# Reading an antibody interface on an Ancylobacter addiction module component

The target was an addiction module component from Ancylobacter, and the sequence used here may represent just one domain of the protein. Its binding site was a largely helical surface toward the N-terminus, with neighboring loops at the edges. The binder was an antibody Fv, made of paired heavy and light variable domains.

Target sequence: MMNSNVEHRARALCAIDAQMAAVPSDEIPALVERLWPVAALEMSGGAVESDTPQPADLAERMSEYQRLKR

Starting Fv: VH: EVQLVQSGAEVKKPGSSVKVSCKASGGSLNYLLVSWVRQAPGQGLEWMGAIVAAYDVTNYAQKFQGRVTITADESTSTAYMELSSLRSEDTAVYYCARLGAGPEKRIYWGQGTLVTVSS VL: NFMLTQPHSVSESPGKTVTISCTRSSGSIGSNPLQWYQQRPGSAPTTVIYEFNKRASGVPDRFSGSIDSSSNSASLTISGLKTEDEADYYCQSLQGTEMGHVFGGGTKLTVL

Co-folded model of the target and the binder:
């Protein structure tokens, strides 16, 4: 499956936020895989997109992402 | 610890292009935001653009749209910045830079590449 | 989009304390992590402060960073000023989702 432009940008944003939070570089890929759906949601202004993964623990991941950015 | 090493100084004629490389040693650039910043003689730092190589996501400063192309080679951990249609005003030191990662949380700048544009 | 404004120059005597300001034009100063760089003549910039107030490795304790929400600014404070602190200092923030760096105009610190 080809990655969408939205997915690529969301993953990049997530990686940037991890880097700015000084996450070790070898941990960034796993963090991005877990949290990029949250970044995608933030990019859309909170709208749920049909092609964005919606994990059952999305609220937990949202909290994790907010702590990362603080 | 990742260090950024840039290609050597260049002398270019107006109207030509320059491509500066920035290689990471001791680690990978793939998931990091790699930025390009220039500094004309006696002037401040000017952001040109950036890339996240793993996702091939770029953004360019409006001033450089259409003249700058930033790319990366994931297999060699090297980023590139190409500036076309060079003018004398493009004479500057060009830096690549990243925010630090790993346990020391350091931020690294490359050593800089002097590009001189003269007729 | 926002701008970061620094004084063009500051000066102070050895042993004293100097503060360099960095004022953000729109949005909160705290919304985007802010760095301070030192650049000596002929050299690449080096990081002295990252994420508002954290010192980079090897940076002496006399360098400190802070923010002030009421003036919407960040400050670099250098106490016990030494002649080797004479340099240009730049503040910088990352512009969130646009992946852009915003730099202040730079401040030349003179130690007299």
């Amino acid at each position: 499956m080809m990655n969408s432009n939205v997915e690529h940008r969301a993953r990049a944003l997530c990686a940037i936020d991890a880097q700015m939070a000084a996450v070790p570089s070898d941990e960034i890929p796993a963090l991005v895989e877990r949290l990029w759906p949250v970044a995608a949601l933030e990019m859309s202004g909170g709208a749920v997109e049909s092609d964005t993964p919606q994990p059952a623990d999305l609220a937990e991941r949202m909290s994790e992402y907010q702590r990362l950015k603080r | 610890e990742v260090q950024l090493v840039q290609s050597g100084a260049e002398v270019k004629k107006p109207g030509s292009s320059v491509k500066v490389s920035c290689k990471a040693s001791g680690g990978s650039l793939n998931y990091l935001l790699v930025s390009w910043v220039r500094q004309a003689p006696g002037q401040g730092l000017e952001w040109m653009g950036a890339i996240v190589a793993a996702y091939d996501v770029t953004n360019y400063a409006q001033k450089f749209q259409g003249r700058v192309t930033i790319t990366a080679d994931e297999s060699t951990s090297t980023a590139y910045m190409e500036l076309s249609s060079l003018r004398s005003e493009d004479t500057a030191v060009y830096y690549c830079a990243r925010l630090g990662a790993g346990p020391e949380k350091r931020i690294y700048w490359g050593q800089g590449t002097l590009v001189t544009v003269s007729s | 989009n926002f701008m970061l404004t620094q004084p063009h120059s500051v000066s102070e005597s050895p042993g004293k304390t100097v503060t360099i300001s960095c004022t953000r034009s729109s949005g909160s100063i705290g919304s985007n992590p802010l760095q301070w760089y030192q650049q000596r003549p002929g050299s690449a910039p080096t990081t002295v402060i990252y994420e508002f107030n954290k010192r980079a490795s090897g940076v002496p304790d006399r360098f400190s960073g802070s923010i002030d929400s009421s003036s919407n600014s960040a400050s670099l404070t250098i106490s016990g000023l030494k002649t080797e602190d004479e340099a240009d200092y730049y503040c910088q923030s990352l512009q969130g989702t646009e992946m852009g760096h915003v730099f202040g105009g730079g401040t030349k610190l003179t130690v007299l």

None of these antibodies was made or assayed, so every structure and binding effect is a prediction. Antibody residues carry the prefix H: or L: for the heavy or light chain, and target residues have no prefix. Numbering runs sequentially along each chain instead of following an antibody scheme.

In the starting model, the first heavy-chain binding loop, CDR-H1, lay against Ile16, Gln19 and Pro29, while CDR-H2 covered the helix from His8 to Ile16. CDR-H3 reached Ala22, and the light chain met Leu13, Ile16 and Met20. Each mutant was built on the running best, the top-ranked design at that point, and compared with it.

## L:E51V

Set against the starting design, the L:E51V mutant was predicted to bind better. In CDR-L2, L:Glu51 had only grazed Met20, Ala21 and Ala22, whereas the valine settled against Met20. A carboxylate gives up favorable interactions with water when it sits beside nonpolar groups, so a small hydrophobic side chain probably made a better neighbor for the methionine. This mutant became the running best.

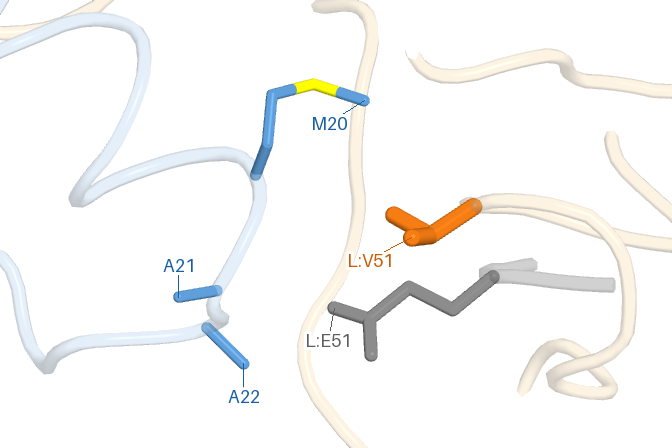
L:E51V beside Met20, Ala21 and Ala22, with the old side chain in gray, the new one in orange and target residues in blue. Only one of the repeated predictions is pictured each time, with dashes for its possible hydrogen bonds; only those that persist from model to model count as bonds in the text.

## H:Y55L

Introduced into this binder, H:Y55L was a large setback for predicted binding. H:Tyr55 in CDR-H2 had rested against Arg11, Ala12 and Val32, and with leucine there the antibody could not be placed reliably on the target. Leucine is hydrophobic but lacks the reach, flat face and hydroxyl of tyrosine, any of which may have mattered. The tyrosine stayed.

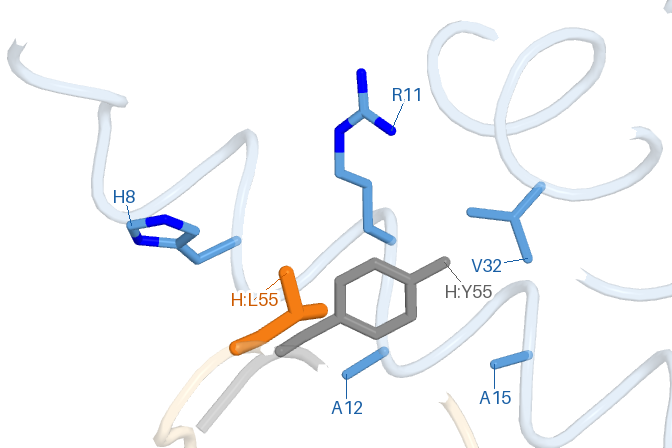
H:Y55L with target residues His8, Arg11, Ala12, Ala15 and Val32.

## H:L99N

Here was the verdict on H:L99N: it was expected to bind far worse. H:Leu99 in CDR-H3 had made only glancing contact with Gln19 and Met20, yet the asparagine mutant yielded no trustworthy complex. Such light contacts did not explain so large a loss. Perhaps the leucine supported the loop's shape in a way a polar amide could not, and it was retained.

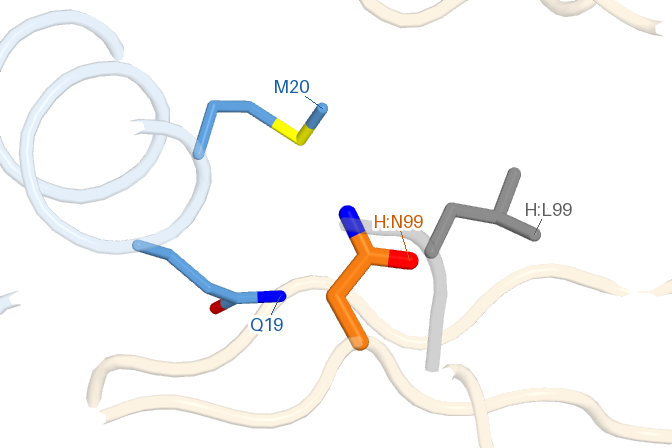
H:L99N near target residues Gln19 and Met20.

## H:Y55H + L:V51A

Modeling suggested that H:Y55H + L:V51A greatly loosened binding relative to the running best. The tyrosine had leaned on Arg11, Ala12 and Val32, and the valine on Met20, but the mutant had no dependable binding orientation. Both substitutions shrank a contacting side chain, so either or both could have been responsible. Neither was kept.

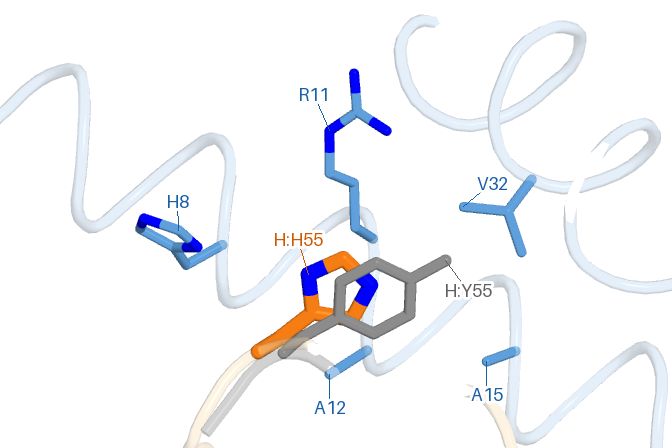
The H:Y55H substitution among target residues His8, Arg11, Ala12, Ala15 and Val32.

## H:A101F + L:K54W

With H:A101F + L:K54W, predicted binding went down sharply. H:Ala101 in CDR-H3 had brushed Gln19, Met20 and Ala22, while L:Lys54 in CDR-L2 had just reached Arg70. The mutant's placement was too uncertain to assign new contacts. A bulky aromatic ring may have crowded the interface or disturbed a loop, but the two effects could not be separated, and the pair was dropped.

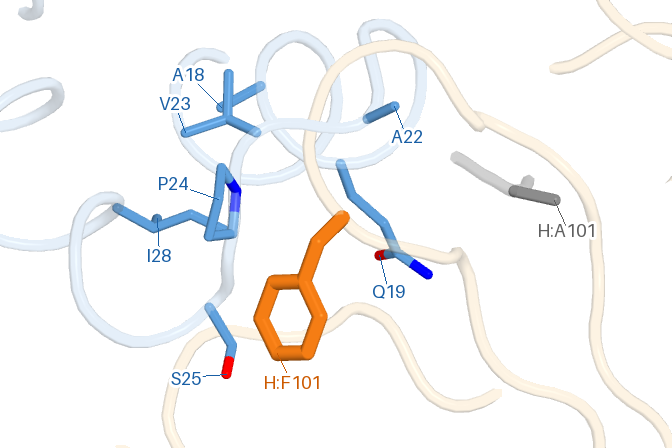
H:A101F, with the mutant laid onto the earlier design's pose, near target residues including Gln19, Ala22, Ser25 and Ile28.

## L:G96K

After L:G96K, the computed affinity was much higher. L:Gly96 in CDR-L3 had scarcely met Leu13. The lysine extended along Ile16 and Asp17 and formed a salt bridge with the aspartate, and elsewhere the backbone of H:Tyr55 gained a hydrogen bond to His8.

Lysine seemed well matched to this spot because its hydrocarbon stem can cover a nonpolar residue while its positive tip pairs with an adjacent acid. The substitution joined L:E51V in the running best.

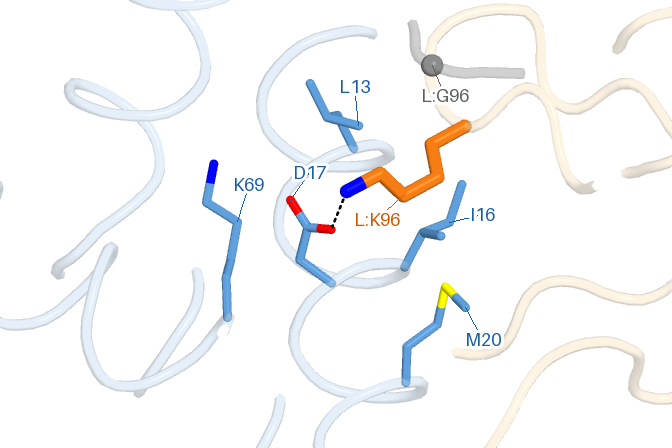
L:G96K with target residues Leu13, Ile16, Asp17, Met20 and Lys69.

## H:L33F

Compared with the running best, the H:L33F mutant was far inferior in predicted binding. H:Leu33 in CDR-H1 had sat against Ile16. Phenylalanine kept that contact and added a hydrogen bond from its backbone to Gln19, but neighboring H:Leu32 lost its packing against Gln19. The larger ring may have nudged the loop, although the contacts alone did not account for the size of the drop. Leucine remained.

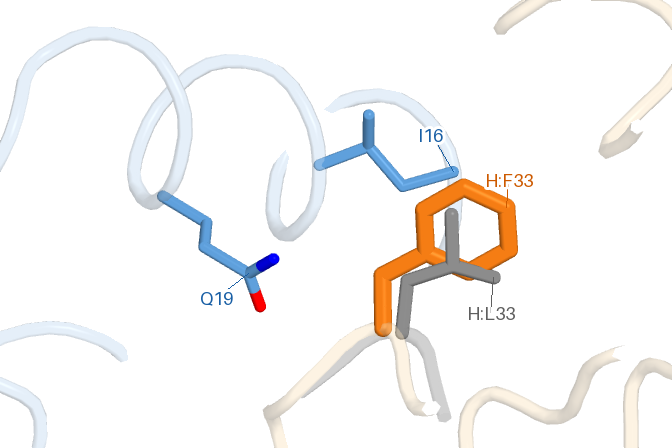
H:L33F beside target residues Ile16 and Gln19.

## L:L94T

The L:L94T substitution dealt a heavy blow to modeled binding. L:Leu94 in CDR-L3 had nestled against Met20, which the threonine only skimmed. Being shorter and more polar, threonine probably left the methionine less well covered. The running best kept its leucine.

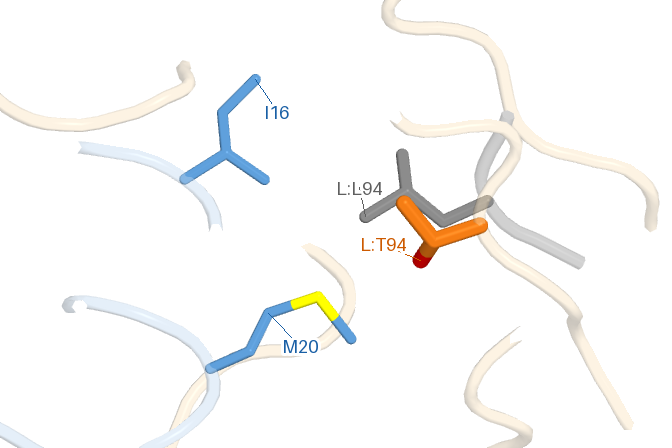
L:L94T near target residues Ile16 and Met20.

## H:P103V

The story with H:P103V was that it was predicted to bind about as well as the running best. H:Pro103 in CDR-H3 had been in marginal contact with Ala22, and valine found no lasting partner on the target. A hydrogen bond appeared between L:Lys54 and the backbone of Arg70 without an evident benefit. Neither side chain seemed to contribute much directly, and the valine was not carried forward.

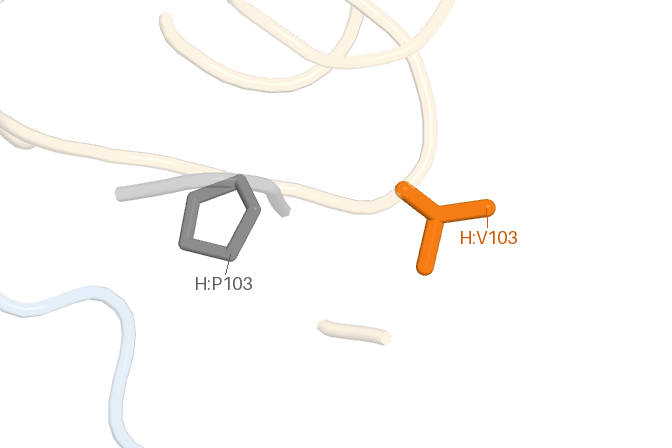
H:P103V, with the old binder laid onto the new pose and no target residue close enough to be drawn.

## H:N59W

The modeled complex indicated that H:N59W weakened binding. H:Asn59 in CDR-H2 had no consistent target contact at this stage, and tryptophan reached Ile16. However, L:Lys96 lost its contact with that same isoleucine, L:Leu94 came away from Met20, and the hydrogen bond from H:Tyr55 to His8 disappeared. The large indole apparently competed for a surface that was already covered. The asparagine stayed.

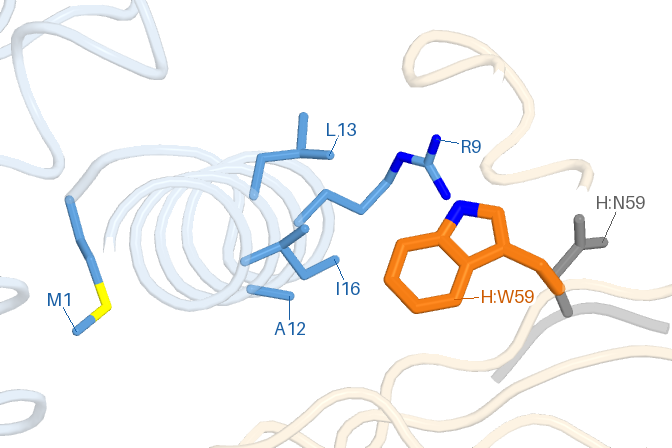
H:N59W with target residues Met1, Arg9, Ala12, Leu13 and Ile16.

## H:L33D + H:Y55H

What happened with H:L33D + H:Y55H was that predicted binding fell steeply. The leucine had covered Ile16, and the tyrosine had contacted Arg11, Ala12 and Val32 while its backbone bonded to His8. No reliable complex emerged for the mutant, which was set aside.

A charge beside Ile16 would plausibly be costly. Histidine had also appeared in an earlier unfavorable pair, but it was never tried alone, so its share of the loss remained unknown.

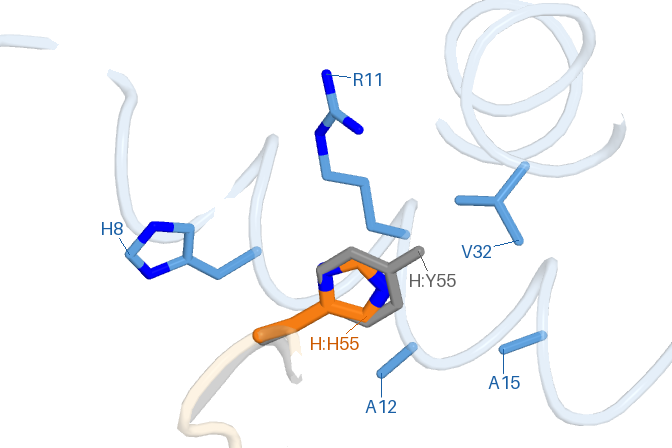
The H:Y55H substitution alongside target residues His8, Arg11, Ala12, Ala15 and Val32.

## H:P103E + H:K105P

Following H:P103E + H:K105P, the expected affinity was higher. Glutamate at H:103 only grazed Ala22, as proline had. At H:105, a lysine with no persistent target contact gave way to a proline lying against Met20. Elsewhere in CDR-H3, H:Leu99 closed onto Gln19 and Met20 and H:Ala101 met Ser25, while in the light chain L:Lys96 lost its packing against Asp17 but kept the salt bridge.

Proline restricts the backbone, so relocating it may have reshaped the loop to fit more closely. Neither substitution was tried alone, and both entered the running best together.

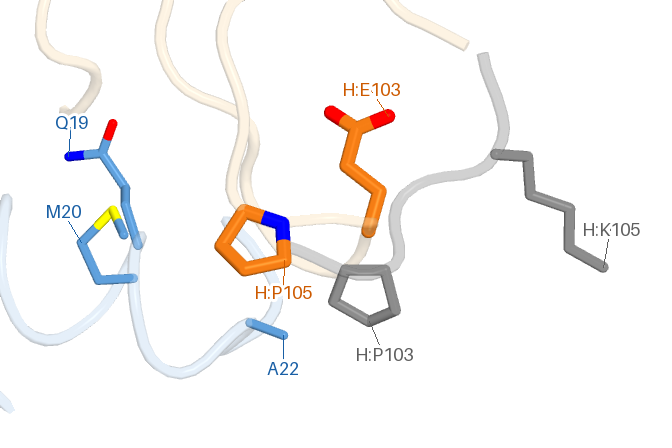
H:P103E + H:K105P near target residues Gln19, Met20 and Ala22.

## H:T58H

Set beside the running best, the H:T58H mutant was nearly indistinguishable in computed binding. H:Thr58 in CDR-H2 had hydrogen-bonded to Asn3 through both its backbone and its side chain. Histidine kept part of the backbone bonding and rested against Asn3, while the backbone of H:Asp56 gained a bond to the same residue. The exchange appeared roughly even, and threonine was retained.

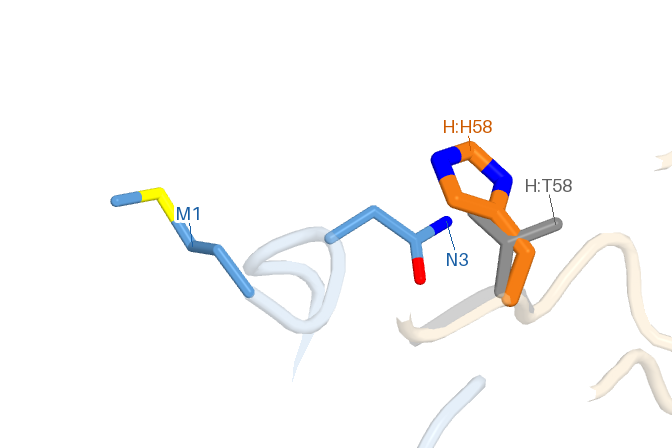
H:T58H beside target residues Met1 and Asn3.

## H:L32E

Placed in this binder, H:L32E was a setback for predicted binding. Leucine and glutamate both lay against Gln19 from this CDR-H1 position. H:Pro105 gained contact with Ala22, but the hydrogen bond between the backbones of H:Gly102 and Ala22 was lost. The new charge may have unsettled the fit of CDR-H3, and the substitution was left behind.

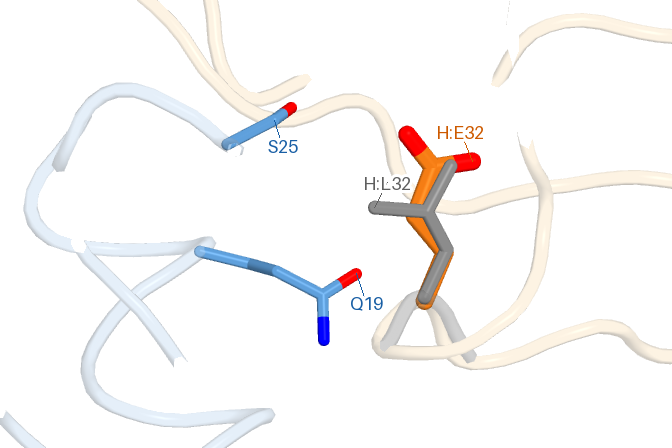
H:L32E with target residues Gln19 and Ser25.

## H:D56I

As for H:D56I, it was expected to bind about the same. H:Asp56 in CDR-H2 had skirted Asn3, Ser4 and His8, and isoleucine only brushed His8. Elsewhere, L:Lys96 regained its packing against Asp17. That an acid and a hydrophobic residue fared so similarly suggested a peripheral role for this side chain. The running best was unchanged.

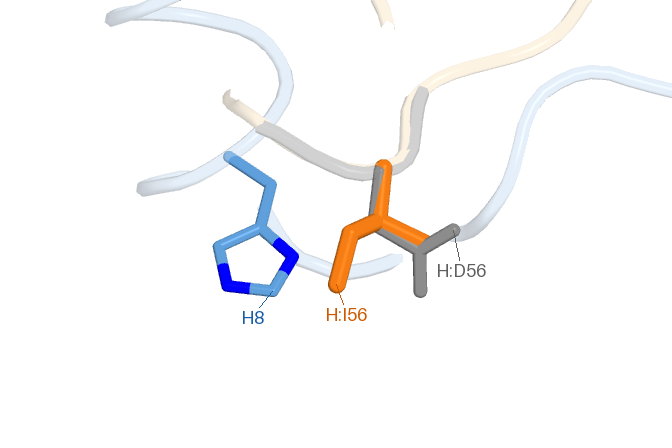
H:D56I near target residue His8.

## H:L32Y + L:M99Y

The model suggested that H:L32Y + L:M99Y loosened binding versus the running best. H:Tyr32 kept the leucine's contact with Gln19 and added Ser25. In CDR-L3, L:Met99 had lain against Met2, whereas L:Tyr99 spread over Arg9, Ala12, Leu13 and Ile16 and hydrogen-bonded to the backbone of Arg9. H:Tyr55 also gained packing against Ala12, as did L:Lys96 against Asp17.

In return, H:Tyr31 lost Ile28, H:Ala101 lost Ser25, and H:Gly102 lost its backbone bond to Ala22. Gains along the helix may have come at the expense of the fit farther along the target, though neither tyrosine could be blamed individually. The pair was not kept.

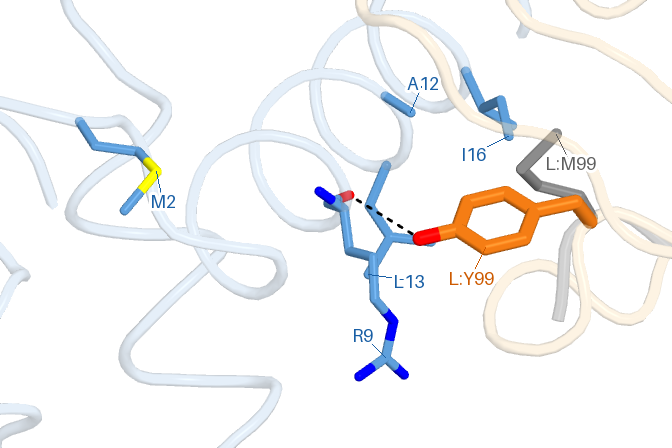
The L:M99Y substitution with target residues Met2, Arg9, Ala12, Leu13 and Ile16.

## The overall best: H:P103E + H:K105P + L:E51V + L:G96K

The best design carried these four substitutions. It was predicted to bind far better than the start, and its interface was modeled with confidence.

Final Fv: VH: EVQLVQSGAEVKKPGSSVKVSCKASGGSLNYLLVSWVRQAPGQGLEWMGAIVAAYDVTNYAQKFQGRVTITADESTSTAYMELSSLRSEDTAVYYCARLGAGEEPRIYWGQGTLVTVSS VL: NFMLTQPHSVSESPGKTVTISCTRSSGSIGSNPLQWYQQRPGSAPTTVIYVFNKRASGVPDRFSGSIDSSSNSASLTISGLKTEDEADYYCQSLQKTEMGHVFGGGTKLTVL

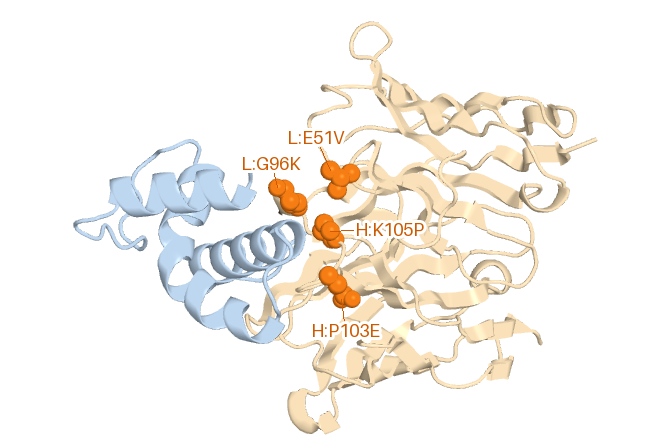
The whole final complex, with the target in pale blue, the binder in pale orange and the side chains that differ from the start as orange spheres.

## What this target wanted from a binder

The predictions favored close-fitting nonpolar side chains around Ile16 and Met20. H:Leu33 covered the isoleucine, while L:Pro33, L:Leu94, H:Leu99 and H:Pro105 surrounded the methionine. Valine was also preferred to glutamate at L:51, although its Met20 contact was not prominent in the final model. Beside this patch, lysine at L:96 supplied both a long stem for Ile16 and a positive charge for Asp17.

Around that center, the models favored tyrosine at H:55 against Arg11 and Val32, and leucine at H:32 against Gln19. Hydrogen bonds secured the edges, from H:Thr58, H:Asn59 and H:Tyr60 to the target's N-terminus and from the backbone of H:Gly102 to Ala22 and Val23. In CDR-H3, glutamate at H:103 and proline at H:105 were favored as a pair. The single substitutions tried at H:56, H:58 and H:103 made little difference.

The predictions argued against swapping the leucines near Met20 for polar residues, replacing H:Tyr55 with leucine, putting an acid at H:32, or adding aromatic bulk at H:33 or H:59. They favored preserving the fit across the whole site, since large rings that gained contacts in one place repeatedly came with losses in another.